# Shaping an antibody interface against a DUF2188 protein

The target is a DUF2188 domain-containing protein from Bhargavaea.

Target sequence: MGKNIHVIPVDDRWGVKAEGESEPSQVVDTQEEAFEIGRELAKQERSELLIHGEDGQIRERNTYGKDPFPPRG

Starting antibody Fv, numbered sequentially along each chain: VH: EVQLVESGGGLVQPGRSLRLSCAASGFKFKYYLMHWVRQVPGKGLEWVSGIIGDSGRTGYVKSVKGRFTISRDNAKNSLYLQMNSLRAEDTALYYCVKGNGDISSGGGFKSWGQGTLVTVSS VL: DIQMTQSPSTLSASVGDRVTITCRASQSIDDALAWYQQKPGKAPKFLIYKTSILNRGTPSRFSGSGDGTEFSLTISSLQPDDFATYYCLESLSAPFTFGQGTKVEIK

Structure prediction before any mutation:
Amino acid sequence: MGKNIHVIPVDDRWGVKAEGESEPSQVVDTQEEAFEIGRELAKQERSELLIHGEDGQIRERNTYGKDPFPPRG
Amino acid sequence: EVQLVESGGGLVQPGRSLRLSCAASGFKFKYYLMHWVRQVPGKGLEWVSGIIGDSGRTGYVKSVKGRFTISRDNAKNSLYLQMNSLRAEDTALYYCVKGNGDISSGGGFKSWGQGTLVTVSS
Amino acid sequence: DIQMTQSPSTLSASVGDRVTITCRASQSIDDALAWYQQKPGKAPKFLIYKTSILNRGTPSRFSGSGDGTEFSLTISSLQPDDFATYYCLESLSAPFTFGQGTKVEIK
Repeated sequence: MGKNIHVIPVDDRWGVKAEGESEPSQVVDTQEEAFEIGRELAKQERSELLIHGEDGQIRERNTYGKDPFPPRG
Repeated sequence: EVQLVESGGGLVQPGRSLRLSCAASGFKFKYYLMHWVRQVPGKGLEWVSGIIGDSGRTGYVKSVKGRFTISRDNAKNSLYLQMNSLRAEDTALYYCVKGNGDISSGGGFKSWGQGTLVTVSS
Repeated sequence: DIQMTQSPSTLSASVGDRVTITCRASQSIDDALAWYQQKPGKAPKFLIYKTSILNRGTPSRFSGSGDGTEFSLTISSLQPDDFATYYCLESLSAPFTFGQGTKVEIK
């Protein structure tokens, strides 16, 4: 299981940051852009995506684990 | 604020069909696994069906497989359940349920609608 | 398919009691277990997922533990608002399976 991913406000923009890192790995213009990037990272890590509001508080926490719908044999 | 509003329930005879709808708002619908869960009044919960966010893969409980079809329209933020060949044992309150991600074992069933009642009786 | 066996079916308790409800899976579900509270006439309320992670808004008197096949929900000091039916859910893979429920009643 990999590190959780955060979508955080960075001044007037939005950052994507792995939990435990001091700085975002990417900073983009909108929360939706950051959400899409963070979602893909959390899926790769099989971890959680924590989405912060403009005030810095966590507003949503999404879980990305194993595929619950495996292909039929 | 997440809102899930089910509709389409009613009283029908065995063998007939119904189509349930769920109008979703307050979240980015296409990025979430969605489910139908049913409950016979006074009894426990049964997961019926689920569908991933991109309208790809689906799952069903064995008792409804081949008779029920789950679908979604991400442009309309809507979830559907087509119920064919209804049986008395399908009688239940049907909940629309938002998952906790789009491919997410362990995430649970995060947000629930109020339910729509389906009664299958002669 | 995974079977979830929940016990007890009914539990009588008083305000202030420590209450423990158990759920057993027929095969390992890793940590993919959730707990729900349901009151009559209402939809289930999401309490806990991944065995022990409290959903936002779940009071801290609720806790979950276990792994693999054995899981429990504990209410450290039962409050009047906690009289309800509780369900576990395995969310590892479809078909997802609920336990049959535990009704917590006033003694």

All structures and binding effects here are computed predictions, not measurements.

## The heavy-chain loops and the target's helix and tail

We begin with heavy-chain K28R/G106Y, which scores about level with our reference, the starting design. In CDR-H1, Lys28 rests against the target's Glu32 and Phe35. Arginine keeps the Phe35 contact, forms a salt bridge with Glu32 and hydrogen-bonds to target Gln31, while Tyr106 in CDR-H3 only grazes the target. Meanwhile, heavy-chain Lys110 loses its bonds to target Glu60 and Arg61. Gains and losses may cancel, and neither substitution is kept.

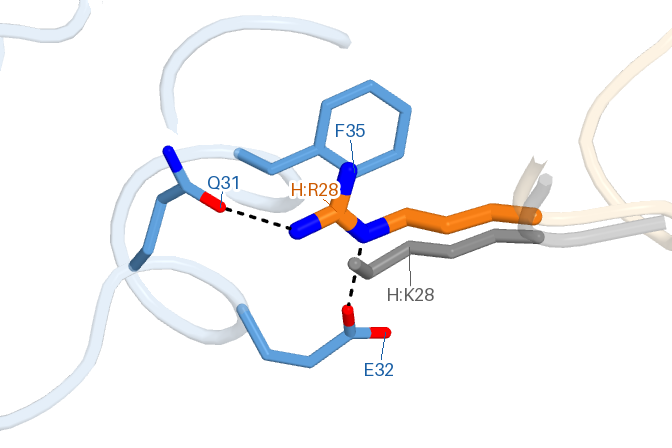
Heavy-chain K28R, with the old side chain in gray, the new one in orange, and target Gln31, Glu32 and Phe35 in blue. In every panel, a dashed line is a polar contact in that particular model; only those that persist from model to model count as bonds in the text.

Heavy-chain D102Y/G106T scores far below the reference. Asp102 in CDR-H3 forms salt bridges with Arg39 and Lys43 on the target's helix, while heavy-chain Gly106 has no steady partner. The mutant cannot be placed reliably on the target. Trading a small acid for a neutral ring plausibly hurts, but threonine could also strain the loop.

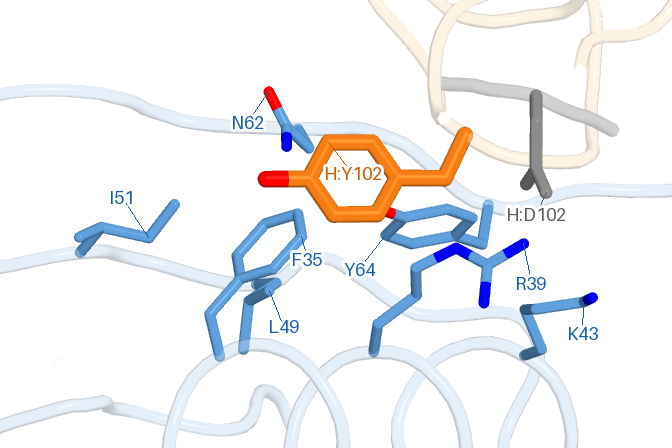
Heavy-chain D102Y, laid onto the earlier design's pose, near target Phe35, Arg39, Lys43 and Tyr64.

With heavy-chain G50A in CDR-H2, the score hardly moves. Glycine just brushes Phe69 in the target's C-terminal tail. Alanine's methyl group settles against that ring, but light-chain Phe96 loses its contact with it. One contact seems to replace another, and the glycine stays.

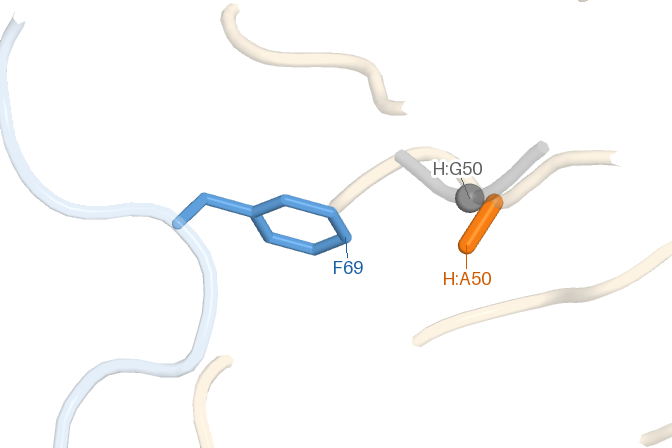
Heavy-chain G50A beside target Phe69.

Heavy-chain D102S, on its own, scores below the reference. Its predicted placement is uncertain, so we reason from what is removed. Serine is small and polar but uncharged, and cannot reproduce the salt bridges to target Arg39 and Lys43.

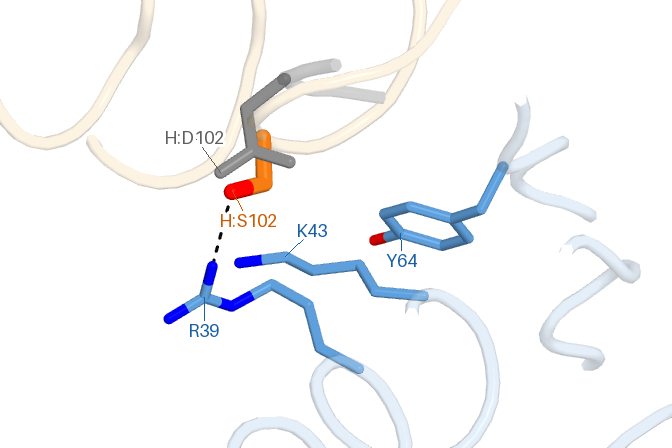
Heavy-chain D102S with target Arg39, Lys43 and Tyr64.

The mutant carrying heavy-chain G101Q/S105D comes in below the reference. In CDR-H3, Gly101 lightly touches target Thr63 and Tyr64, and Ser105 hydrogen-bonds to the backbone of target Lys66. No dependable complex emerges for the mutant. Glutamine might crowd the loop, or aspartate might disturb the backbone pairing, and we cannot separate the two.

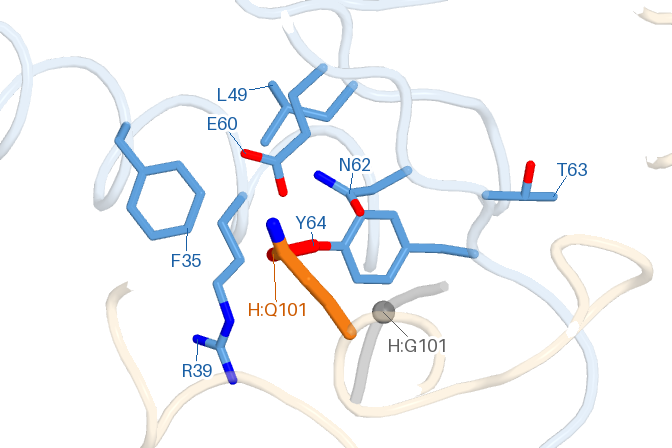
Heavy-chain G101Q among target residues including Asn62, Thr63 and Tyr64.

Pairing heavy-chain G50Y with light-chain F96L gives a score below the reference. Both positions face target Phe69, and Phe96, in CDR-L3, also lies against target Pro68. The new contacts are unresolved. Perhaps a space that accepts alanine cannot hold tyrosine, or leucine fits those target rings less well than phenylalanine.

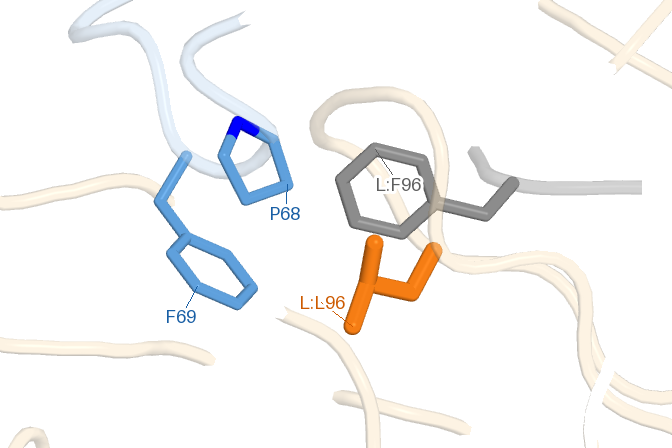
Light-chain F96L beside target Pro68 and Phe69.

## CDR-H3 and CDR-L2

Heavy-chain D102N with light-chain I53V scores below the reference. Ile53 in CDR-L2 only skims target Glu48, so suspicion falls on the heavy-chain substitution, although there is no trustworthy geometry to check. Asparagine has nearly aspartate's shape without its charge, suggesting that shape alone does not satisfy the target's basic patch.

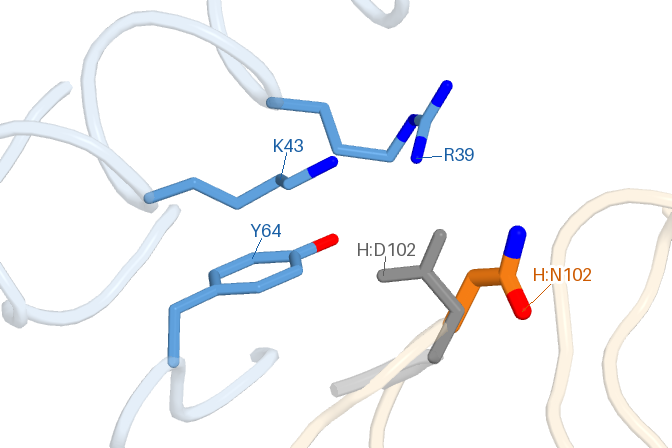
Heavy-chain D102N with target Arg39, Lys43 and Tyr64.

Light-chain K50L, in CDR-L2, scores on a par with the reference. Lysine and leucine each make only glancing contact with target Thr63, so there seems little to gain or lose in this setting. Lysine is retained.

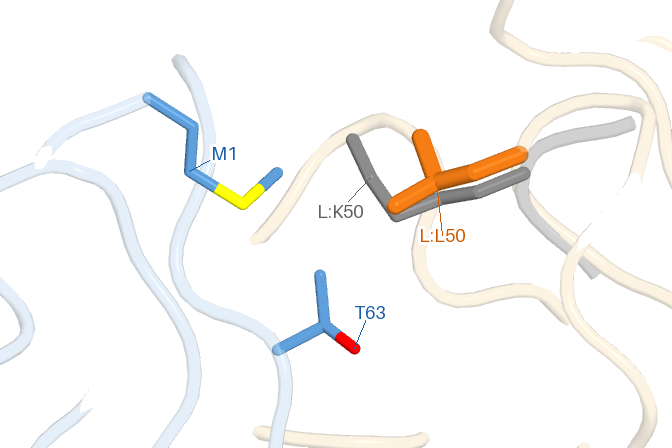
Light-chain K50L with target Met1 and Thr63.

For heavy-chain D102W, the score falls below the reference. The mutant has no well-defined placement, and a bulky indole offers no charge to target Arg39 or Lys43. Small, similar-sized and large neutral replacements have now all appeared in lower-scoring mutants, which points to the missing negative charge as the common cause.

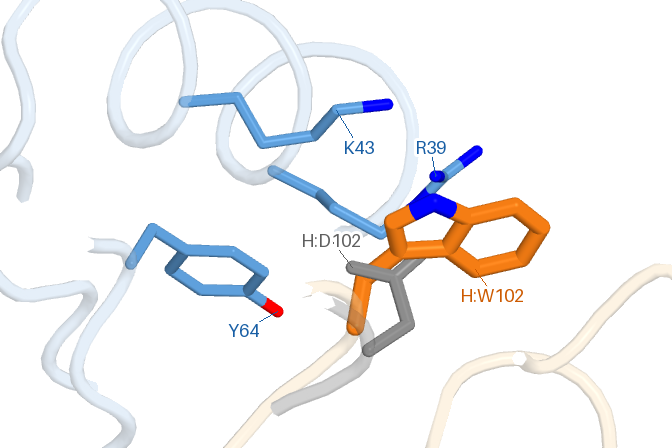
Heavy-chain D102W with target Arg39, Lys43 and Tyr64.

Heavy-chain N100T/S105E scores below the reference, which is still the starting design. Asn100 and Ser105 tie CDR-H3 to target Thr63 and Lys66 through backbone hydrogen bonds. A branched threonine or a long, charged glutamate could upset that alignment, but the modelled complex is too uncertain to tell.

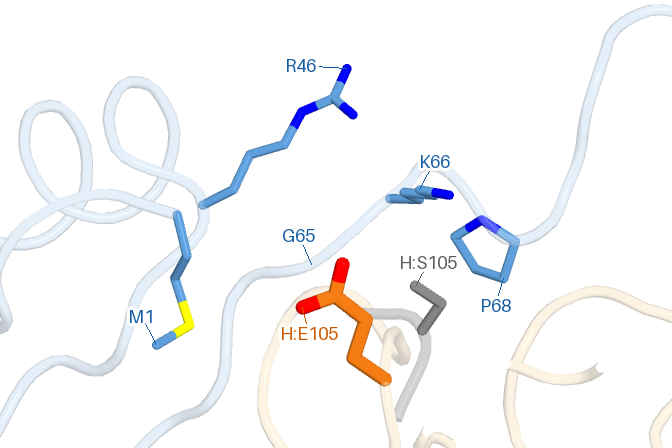
Heavy-chain S105E, laid onto the earlier design's pose, near target Gly65, Lys66 and Pro68.

## The helix face and the neighbouring loop

Heavy-chain K28F/I103Y scores far above the reference. Phe28 covers target Gln31 as well as the Glu32 and Phe35 that lysine touches. In CDR-H3, Tyr103 preserves isoleucine's backbone bond to target Gly65 and its contact with Asp67, and also reaches target Lys43. Heavy-chain Tyr31, Tyr32 and Leu33 gain packing too.

There are costs: heavy-chain Asp102 loses its salt bridge to target Lys43, and heavy-chain Asn100 and Ser105 each lose a hydrogen bond. Broader aromatic packing appears to outweigh these, though neither ring can take the credit alone. This mutant becomes the reference.

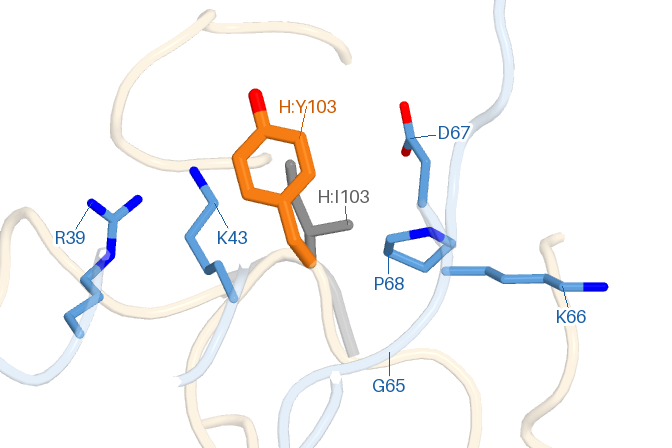
Heavy-chain I103Y near target Lys43, Gly65 and Asp67.

With heavy-chain Y31M/R57S, the score drops far below the new reference. In CDR-H1, methionine still lies along the helix, but lacks tyrosine's hydrogen bond to target Glu36 and its contact with Glu32. In CDR-H2, serine touches target Phe69 but gives up arginine's bond to that residue's backbone and its salt bridge to target Asp67. Heavy-chain Asp54 also loses a salt bridge to target Arg39, and heavy-chain Ser105 its backbone pairing. Packing alone probably cannot replace these polar links.

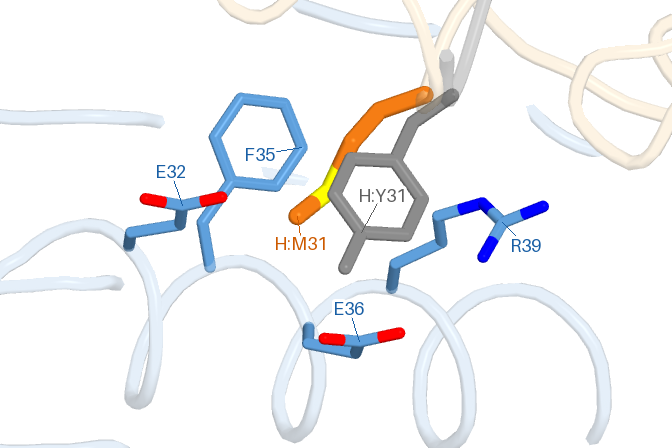
Heavy-chain Y31M against target Glu32, Phe35, Glu36 and Arg39.

## The target's strand

Heavy-chain N100Q scores above the reference. Like asparagine, glutamine sits against target Thr63 and pairs with its backbone, but it adds a hydrogen bond to the backbone of target Arg61, which heavy-chain Lys110 lets go. The extra methylene apparently gives the amide the reach it needs. The substitution is carried forward.

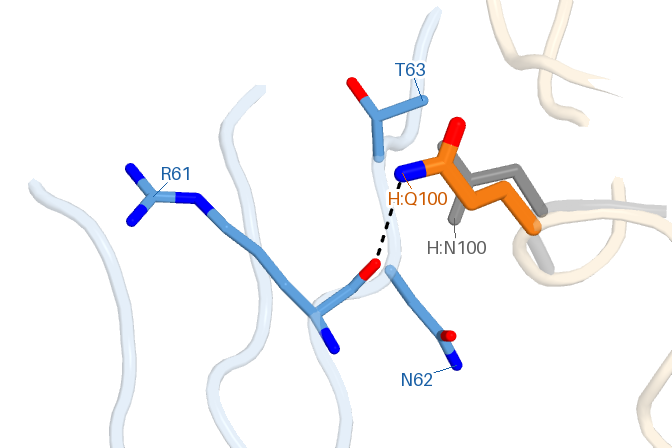
Heavy-chain N100Q alongside target Arg61, Asn62 and Thr63.

In CDR-L2, light-chain I53N/R56M lifts the score above the reference. Arg56 only brushes target Ile58 and Arg59, whereas methionine lies across both and Glu60. Asn53 gives up isoleucine's faint contact with target Glu48. A flexible, neutral side chain plausibly suits a patch containing an isoleucine and an arginine, although R56M is not tested alone. Both substitutions join the reference.

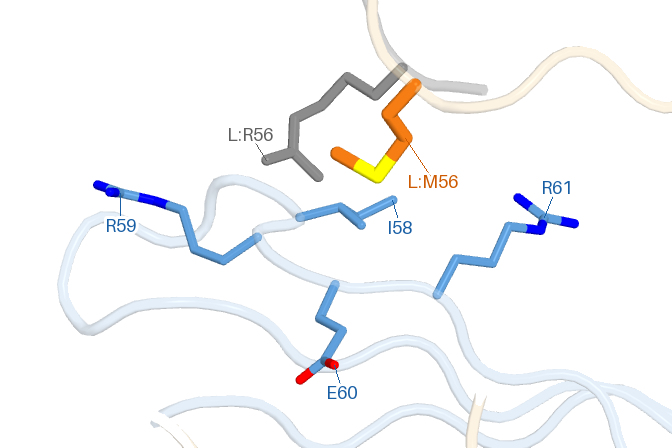
Light-chain R56M with target Ile58, Arg59, Glu60 and Arg61.

## Between the strand and the tail

Heavy-chain L33I/Y103I scores below the reference. In CDR-H1, Ile33 keeps leucine's contact with target Phe69 but misses Pro68. Ile103 touches target Asp67 and Pro68, but lacks tyrosine's Lys43 contact and backbone bond to Gly65. Heavy-chain Asp102 regains its salt bridge to target Lys43, evidently without making up the difference. Either substitution could be responsible, and neither is kept.

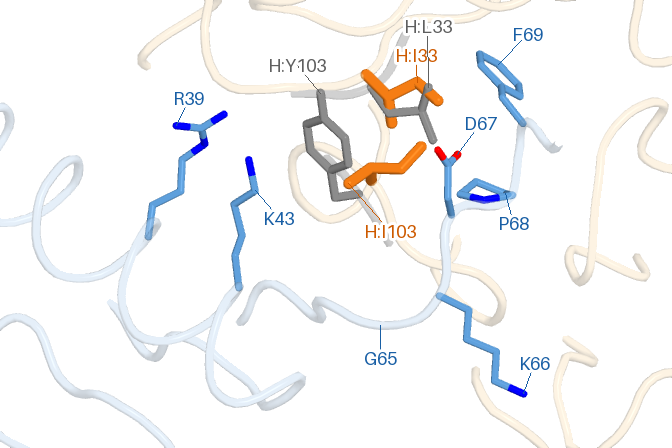
Heavy-chain L33I/Y103I near target Lys43, Gly65, Asp67, Pro68 and Phe69.

Heavy-chain T58Y with light-chain K50L scores far below the reference, which stands. In CDR-H2, Thr58 skims target Phe69, whereas tyrosine leans on target Arg72. Light-chain Lys50 now hydrogen-bonds to target Thr63, and leucine cannot. Heavy-chain Gln100 loses its backbone pairing with the same residue, and heavy-chain Asp54 its salt bridge, although heavy-chain Lys110 recovers its bonds to the strand. K50L makes little difference in the starting design, so either the lysine matters more here, the tyrosine disturbs the fit, or both.

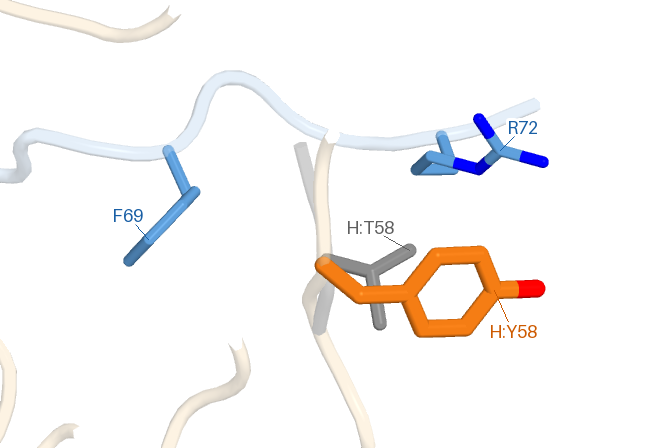
Heavy-chain T58Y with target Phe69 and Arg72.

## The whole interface

The best design carries heavy-chain K28F/N100Q/I103Y and light-chain I53N/R56M. It scores far above the starting design, and its interface is predicted with confidence.

Final sequence: VH: EVQLVESGGGLVQPGRSLRLSCAASGFFFKYYLMHWVRQVPGKGLEWVSGIIGDSGRTGYVKSVKGRFTISRDNAKNSLYLQMNSLRAEDTALYYCVKGQGDYSSGGGFKSWGQGTLVTVSS VL: DIQMTQSPSTLSASVGDRVTITCRASQSIDDALAWYQQKPGKAPKFLIYKTSNLNMGTPSRFSGSGDGTEFSLTISSLQPDDFATYYCLESLSAPFTFGQGTKVEIK

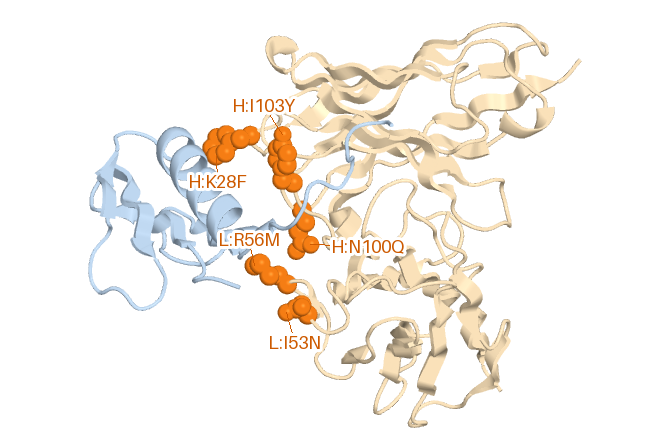
The whole final complex, with the target in pale blue, the binder in pale orange and the side chains that differ from the start as orange spheres.

So what does this target want from a binder? Along its helix, the predictions favor aromatic side chains at heavy-chain positions 28, 31, 32 and 103, with Tyr31 also hydrogen-bonding to target Glu36. They favor negative charge opposite target Arg39, supplied by heavy-chain Asp102 and Asp54, while the salt bridge to target Lys43 looks dispensable.

Along the strand and the loop that follows, they favor backbone pairing through heavy-chain positions 100, 103 and 105, with a long amide at 100, the only gain traced to a single substitution. The best design adds a flexible hydrophobic side chain at light-chain 56 and a hydrogen-bond donor at light-chain 50.

At the tail, the favored arrangement encloses target Pro68 and Phe69 with heavy-chain Leu33, Trp47 and Ile52 and light-chain Phe96, while heavy-chain Arg57 pairs with target Asp67.

The predictions argue most clearly against neutralizing heavy-chain Asp102. More tentatively, because those substitutions come in pairs, they argue against acids at heavy-chain 105, added bulk at heavy-chain 50, 58 or 101, and removing the polar groups of heavy-chain Tyr31 and Arg57.